# Mutating a minibinder against centrosomal protein 97

The target, centrosomal protein 97: MNGQVVLLPDGLLPLGPVLDLSARGMQKLDPSFMCSEDTHTLILDRNNIMKLDHLERSPGLQQLSVAGNRLVRMMGVSRLTELRVLNLPNNSIGYIEGLRDLPHLKWLNLSGNNIKHPTDRSGSIL

The starting minibinder, 79 residues long: MKLLVLPLSPIPVEDLEENPPDYFFVGPVNEDGTIGYLERVDVEPGETLEEVLERIRKRYAKEYGLSEEEVEFILARIP

The target site combines a strand around Trp107 and Leu108, a hydrophobic patch including Ile96, Leu99 and Leu105, and a loop running through Ile115 to Pro118. The binder's third strand pairs with the target strand, while neighboring side chains cover the patch and the loop. Residue numbers above 79 always belong to the target, and all mutations are in the binder.

Every structure and outcome here is computed, with no measured affinity behind it. Each variant is made from and compared with the working design, meaning the best design so far.

## F25I and L75F

What happens when F25I in the binder's second strand is combined with L75F in its fourth?

The predicted effect is strongly negative, and the starting sequence remains the working design. Binder Phe25 ordinarily rests against target Leu99 and Leu105, while Leu75 only grazes Ser124. The variant cannot be placed reliably on the target, so its contacts are unknown. Isoleucine may cover the leucines less well than an aromatic ring, but either mutation could be responsible.

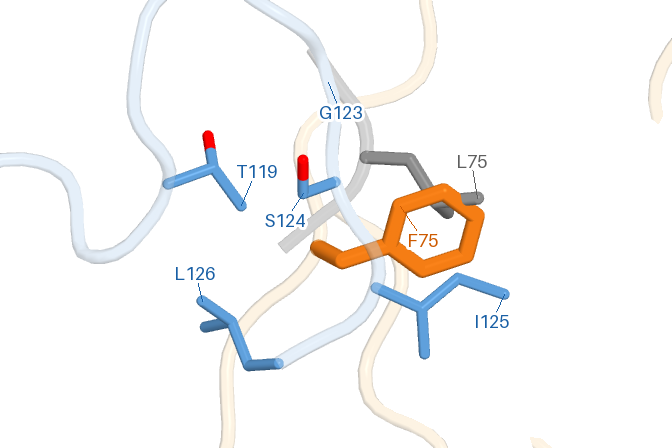
L75F near target Ser124, Ile125 and Leu126, with the old side chain in gray, the new one in orange and target residues in blue. These views use one predicted model apiece and draw its polar contacts as dashes; only those that persist from model to model count as bonds in the text.

## I35L

How does the binder respond to I35L, in the loop before its third strand?

Predicted binding is essentially unchanged, and the mutation is not kept. Leucine still reaches target Ile96, Ile115 and His117, but lacks isoleucine's contact with Lys116 and its backbone hydrogen bond to Ile115. Binder Glu39 meanwhile meets target Trp107, which may offset those losses.

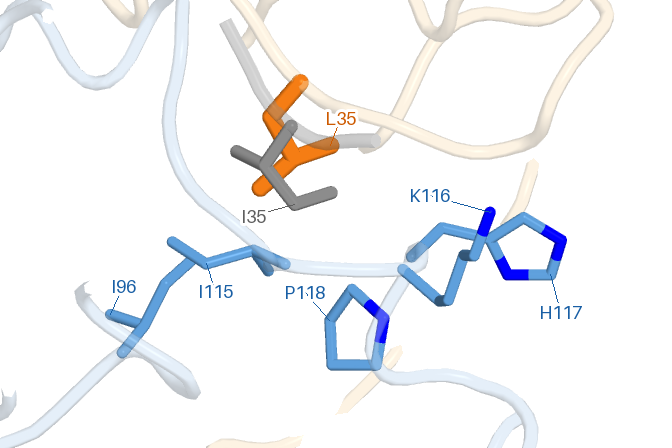
I35L among target Ile96, Ile115, Lys116 and His117.

## L6Y and R40Y

What comes of placing tyrosines in the first and third strands with L6Y and R40Y?

This variant is expected to be a far weaker binder and is dropped. Binder Leu6 makes only glancing contact with target Ile96. Arg40 is more involved: it hydrogen-bonds to the backbone of target Pro103, pairs backbones with Lys106 and lies against that lysine. No dependable bound structure emerges for the variant, and the effects of the tyrosines cannot be separated.

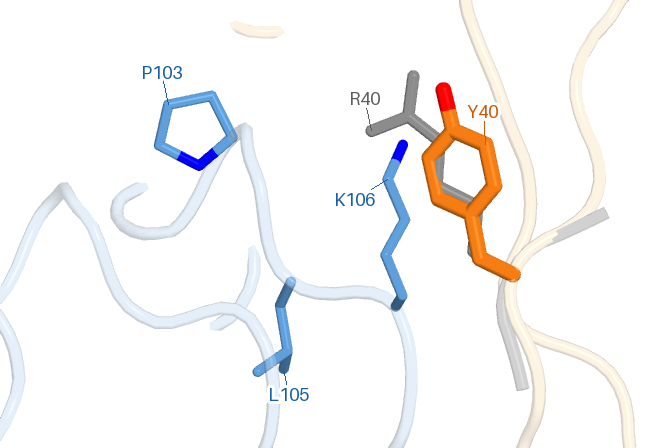
R40Y beside target Pro103, Leu105 and Lys106.

## R40Q

What does R40Q do on its own?

It is predicted to impair binding severely, so arginine stays. Binder Arg40 sits near the positive charge of target Lys106, and a neutral side chain might seem a way to relieve repulsion. Yet with glutamine the complex has no convincing arrangement. Arginine's reach toward the Pro103 backbone may be worth more than the repulsion costs.

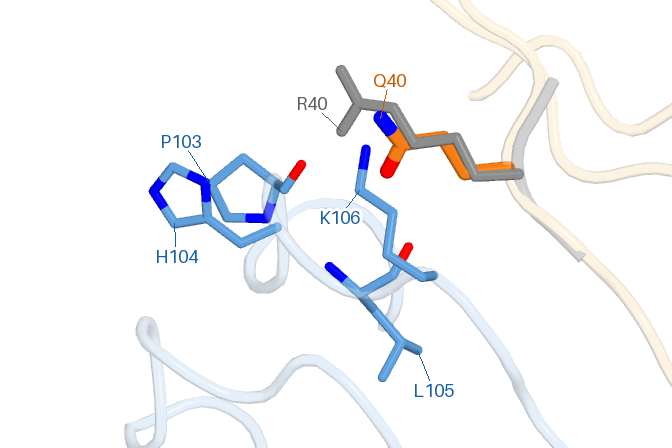
R40Q with the target stretch from Pro103 to Lys106.

## I35Y, R40F and R57L

How does the design fare with I35Y, R40F and, in its second helix, R57L?

Together they are predicted to weaken binding greatly, and none is retained. In the working design, Ile35 nestles among target Ile96, Ile115, Lys116 and His117, while Arg57 just brushes Leu126. The variant's placement is too uncertain to show new contacts. Phenylalanine at position 40 cannot donate a side-chain hydrogen bond, a plausible cause, though the other mutations may contribute.

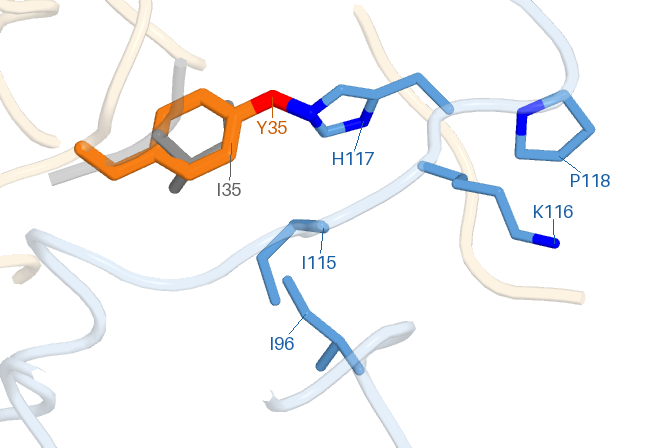
I35Y near target Ile96 and the loop from Ile115 to Pro118.

## R40E

What follows from reversing a charge with R40E?

The predicted effect is sharply negative, leaving the working design as it is. Glutamate could in principle attract target Lys106, but no credible binding geometry results. It is shorter than arginine and cannot donate a side-chain hydrogen bond to the Pro103 backbone, which suggests that complementing the nearby charge is not enough here.

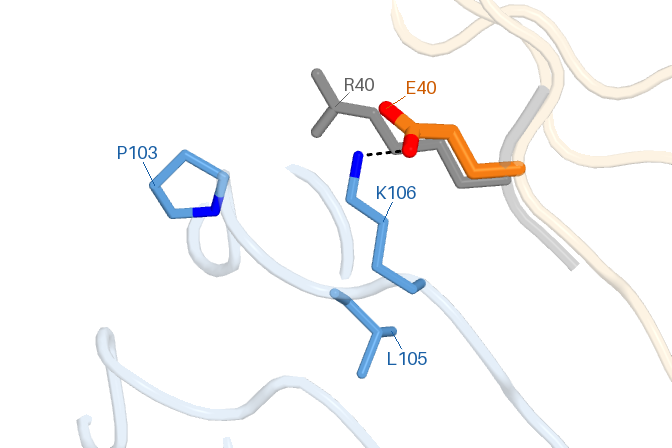
R40E next to target Pro103, Leu105 and Lys106.

## G33E and R77E

What if G33E and R77E put glutamates into two binder loops?

The pair is predicted to strengthen binding, and both enter the working design. Glu33 keeps glycine's backbone hydrogen bond with target His117 and adds a side chain that leans on the histidine, although binder Ile74 loses its own His117 contact. Position 77 only skims target Pro118 before and after. The contacts point toward Glu33, but neither mutation is tested alone.

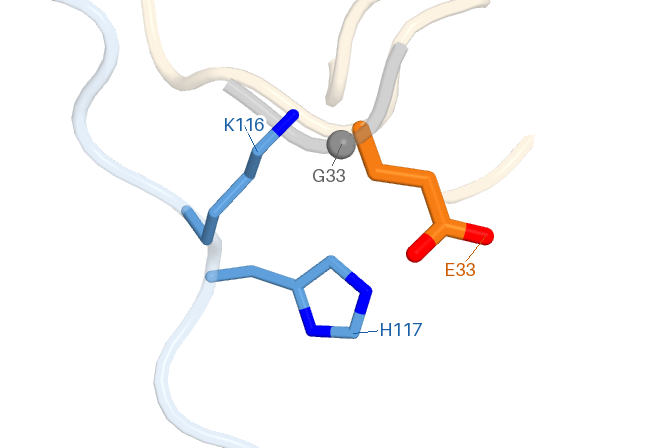
G33E beside target Lys116 and His117.

## F25Y

Does adding a hydroxyl through F25Y make a difference?

The predicted effect is neutral, so Phe25 remains. Tyrosine preserves the contacts with target Leu99 and Leu105 and adds a hydrogen bond to the Leu105 backbone. Elsewhere, binder Ile74 regains His117 while Ile35 loses Lys116. The new bond may simply repay the cost of taking the hydroxyl out of water.

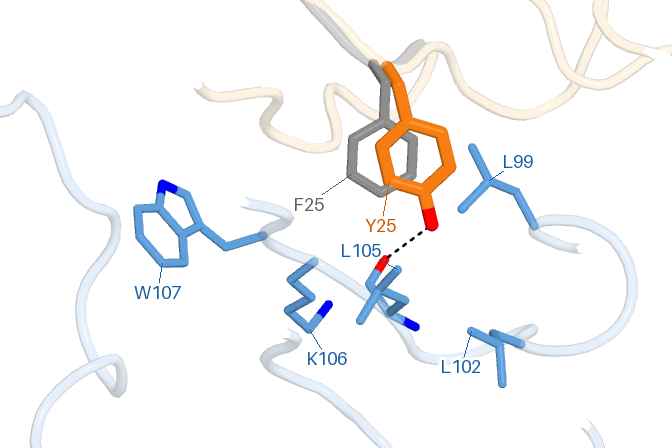
F25Y among target Leu99, Leu102 and Leu105.

## L4A and L75R

Where do L4A in the first strand and L75R in the fourth leave the design?

It is expected to be a weaker binder, and both mutations are discarded. Alanine gives up the contact of binder Leu4 with target Pro118, and Ala76 also leaves that proline. Arg75 settles against target Leu126, which leucine hardly reaches, and binder Leu6, Glu77 and Pro79 gain contacts. Reduced hydrophobic cover on Pro118 may outweigh these gains, though L4A is not isolated.

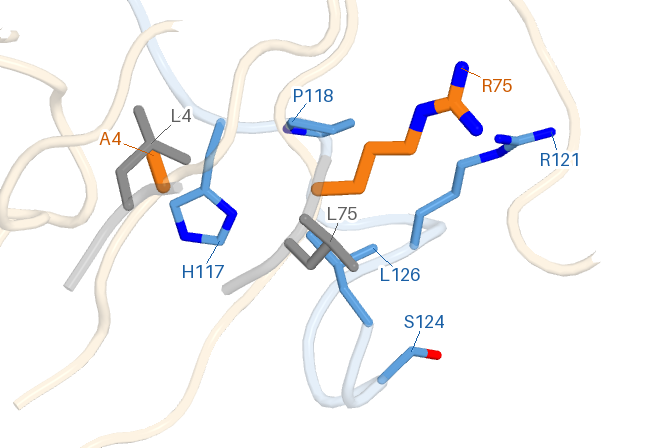
L75R and L4A with target His117, Pro118, Arg121 and Leu126.

## V29S, T34V and I78W

What is the result of the loop mutations V29S, T34V and I78W?

They are predicted to impair binding substantially and are not carried forward. The binder shifts on the target. Ser29 lacks valine's contact with target His117, position 34 moves from Asn114 and Lys116 to Leu108 and Leu110, and position 78 trades Ile96 and Leu99 for Tyr95 and Glu97. Binder Asp32 and Glu33 lose their hydrogen bonds to the target loop. The new contacts appear to be poor substitutes, but the shift cannot be traced to one mutation.

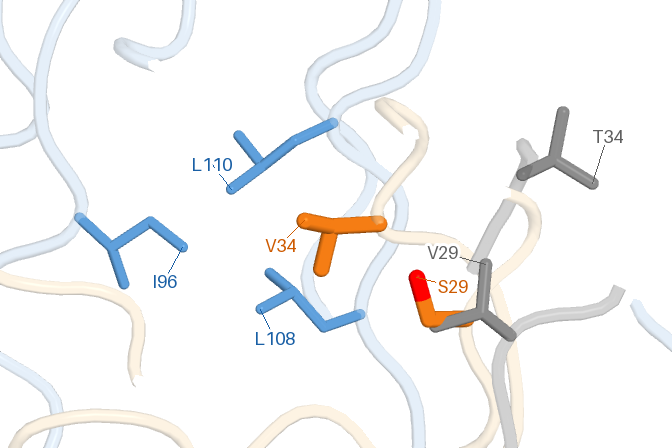
T34V and V29S, with the old binder overlaid on the new pose, near target Ile96, Leu108 and Leu110.

## I35L and E77I

How does I35L behave when paired with E77I?

The predicted effect is negative, and neither is adopted. Leu35 touches target Ile96 and Ile115 but loses Lys116, His117 and the backbone bond to Ile115. Ile77 finds no lasting partner, whereas glutamate lightly touches Pro118. I35L alone is neutral in the starting design, so the decline could reflect E77I or the changed background.

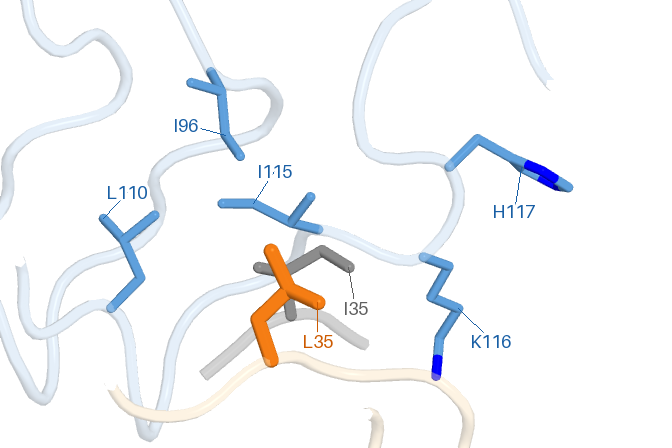
I35L with target Ile96, Leu110, Ile115, Lys116 and His117.

## R40K

What happens when R40K exchanges one basic residue for another?

This variant is expected to bind about as well, and the working design keeps Arg40. Lysine maintains the hydrogen bond to target Pro103, along with the backbone pairing and packing at Lys106. Set beside glutamine and glutamate, it suggests that this position needs a long, positively charged hydrogen-bond donor.

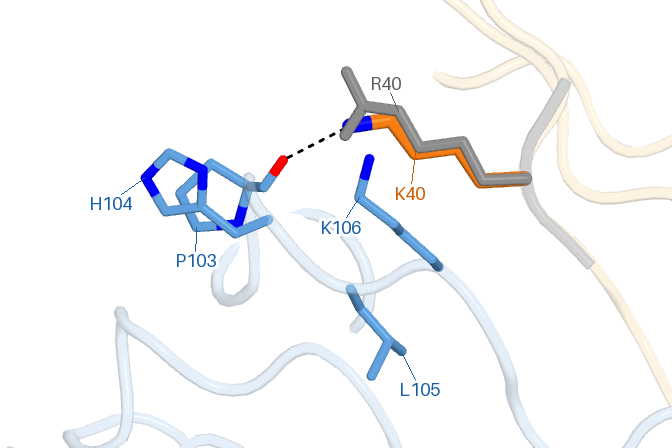
R40K alongside target Pro103, His104, Leu105 and Lys106.

## P20I, G36D and Y37L

What do P20I and G36D in the loops do together with Y37L in the third strand?

They are predicted to improve binding, and all three join the working design. Asp36 retains glycine's backbone bond with target Leu110, forms another with Ser111 and rests against that serine. Leu37 covers target Trp107 and Asn109 as tyrosine does, and position 20 stays out of steady contact. Binder Ile74 and Leu75 gain packing while Ile35 loses some. Extended backbone pairing is a plausible explanation, although the credit belongs to the group.

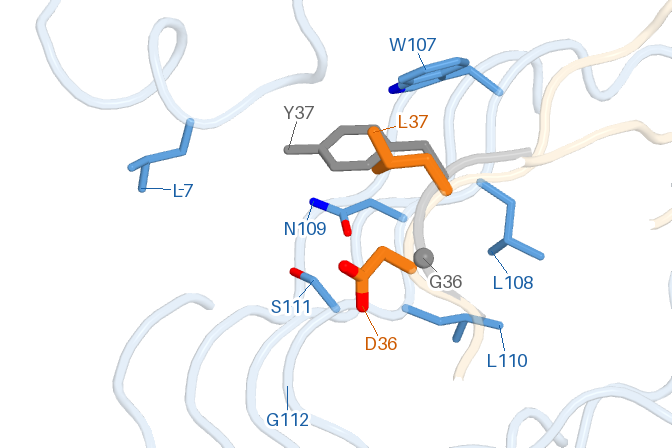
Y37L and G36D with target Leu7 and the target stretch from Trp107 to Gly112.

## T34L, L38M and A76Q

How do T34L in the loop, L38M in the third strand and A76Q in the fourth affect the design?

The result is expected to be a much weaker binder and is set aside. Binder Thr34 fits against target Asn114, Ile115 and Lys116, whereas leucine scarcely reaches Ile115. Met38 keeps the backbone bond with target Leu108 but loses the packing there. Gln76 adds Gly123 to alanine's Pro118 contact. Hydrogen bonds from binder Asp32 to Lys116 and Asp36 to Ser111 also disappear, suggesting a general loosening along this edge.

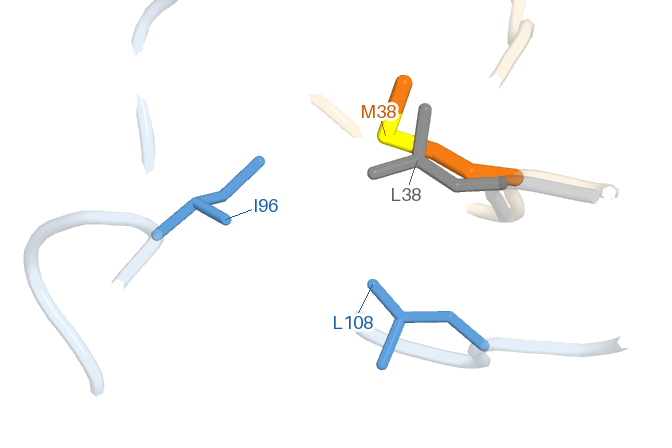
L38M near target Ile96 and Leu108.

## P7N

What does P7N, in the first strand, bring about?

The predicted effect is positive, and Asn7 becomes part of the working design. Proline has no persistent target contact, and asparagine only brushes target Arg100. Their neighbors change more: binder Leu6 now meets Pro118 and Leu8 forms a backbone hydrogen bond to Arg100, although Leu75 loses Ile125. Removing proline's rigid ring may let the strand adjust to the target.

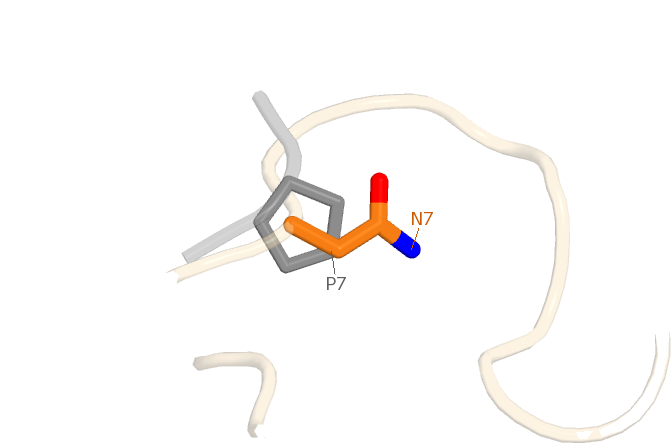
P7N, with no target residue close enough to be drawn.

## L38F

How does an aromatic ring in the third strand, introduced by L38F, fare?

It is predicted to weaken binding drastically, so Leu38 stays. Phenylalanine keeps leucine's backbone bond and packing with target Leu108 and also reaches Ile96, while binder Leu6 loses Pro118. These contacts do not explain so large an effect, though the ring may be too bulky for the space.

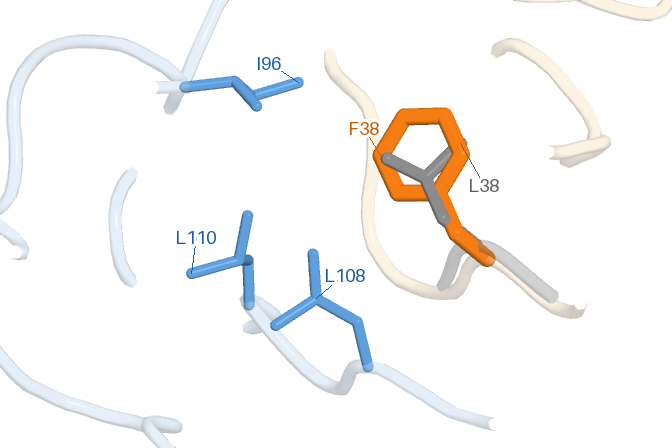
L38F among target Ile96, Leu108 and Leu110.

## The final design and what the target favors

The best design carries P7N, P20I, G33E, G36D, Y37L and R77E. It is expected to be a far stronger binder than the starting design, and its interface is predicted with confidence.

Its sequence: MKLLVLNLSPIPVEDLEENIPDYFFVGPVNEDETIDLLERVDVEPGETLEEVLERIRKRYAKEYGLSEEEVEFILAEIP

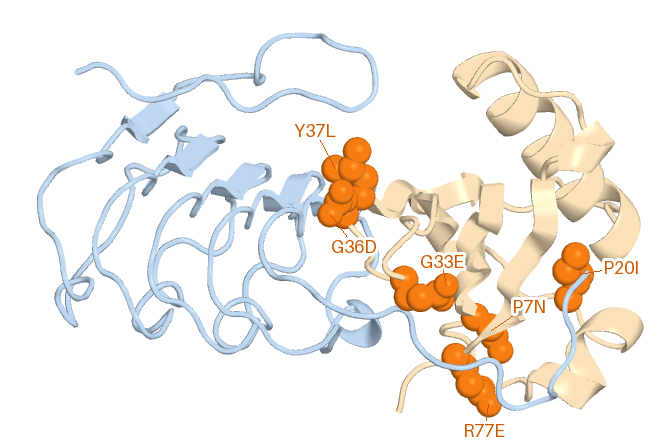
The whole final complex, with the target in pale blue, the binder in pale orange and side chains that differ from the start as orange spheres.

The predictions favor a binder whose residues 33 to 40 make backbone hydrogen bonds along the target from His117 back to Lys106. Within that stretch, position 40 suits arginine or lysine, which can reach target Pro103, and position 38 suits leucine against Leu108. Glu33 and Asp36, each introduced alongside other mutations, add side-chain contacts with His117 and Ser111. Thr34 and Ile35 fit the target loop, and either leucine or tyrosine at position 37 covers Trp107.

Around this core, the predictions favor phenylalanine or tyrosine at binder position 25 over target Leu99 and Leu105, nonpolar side chains such as Leu4 and Ala76 around Pro118, and asparagine over proline at position 7. They argue against glutamine or glutamate at position 40 and phenylalanine at position 38. Less certainly, because the evidence comes from combined mutations, they also disfavor aromatic residues at position 40 and changes that pull the binder's loop away from target Lys116 and His117.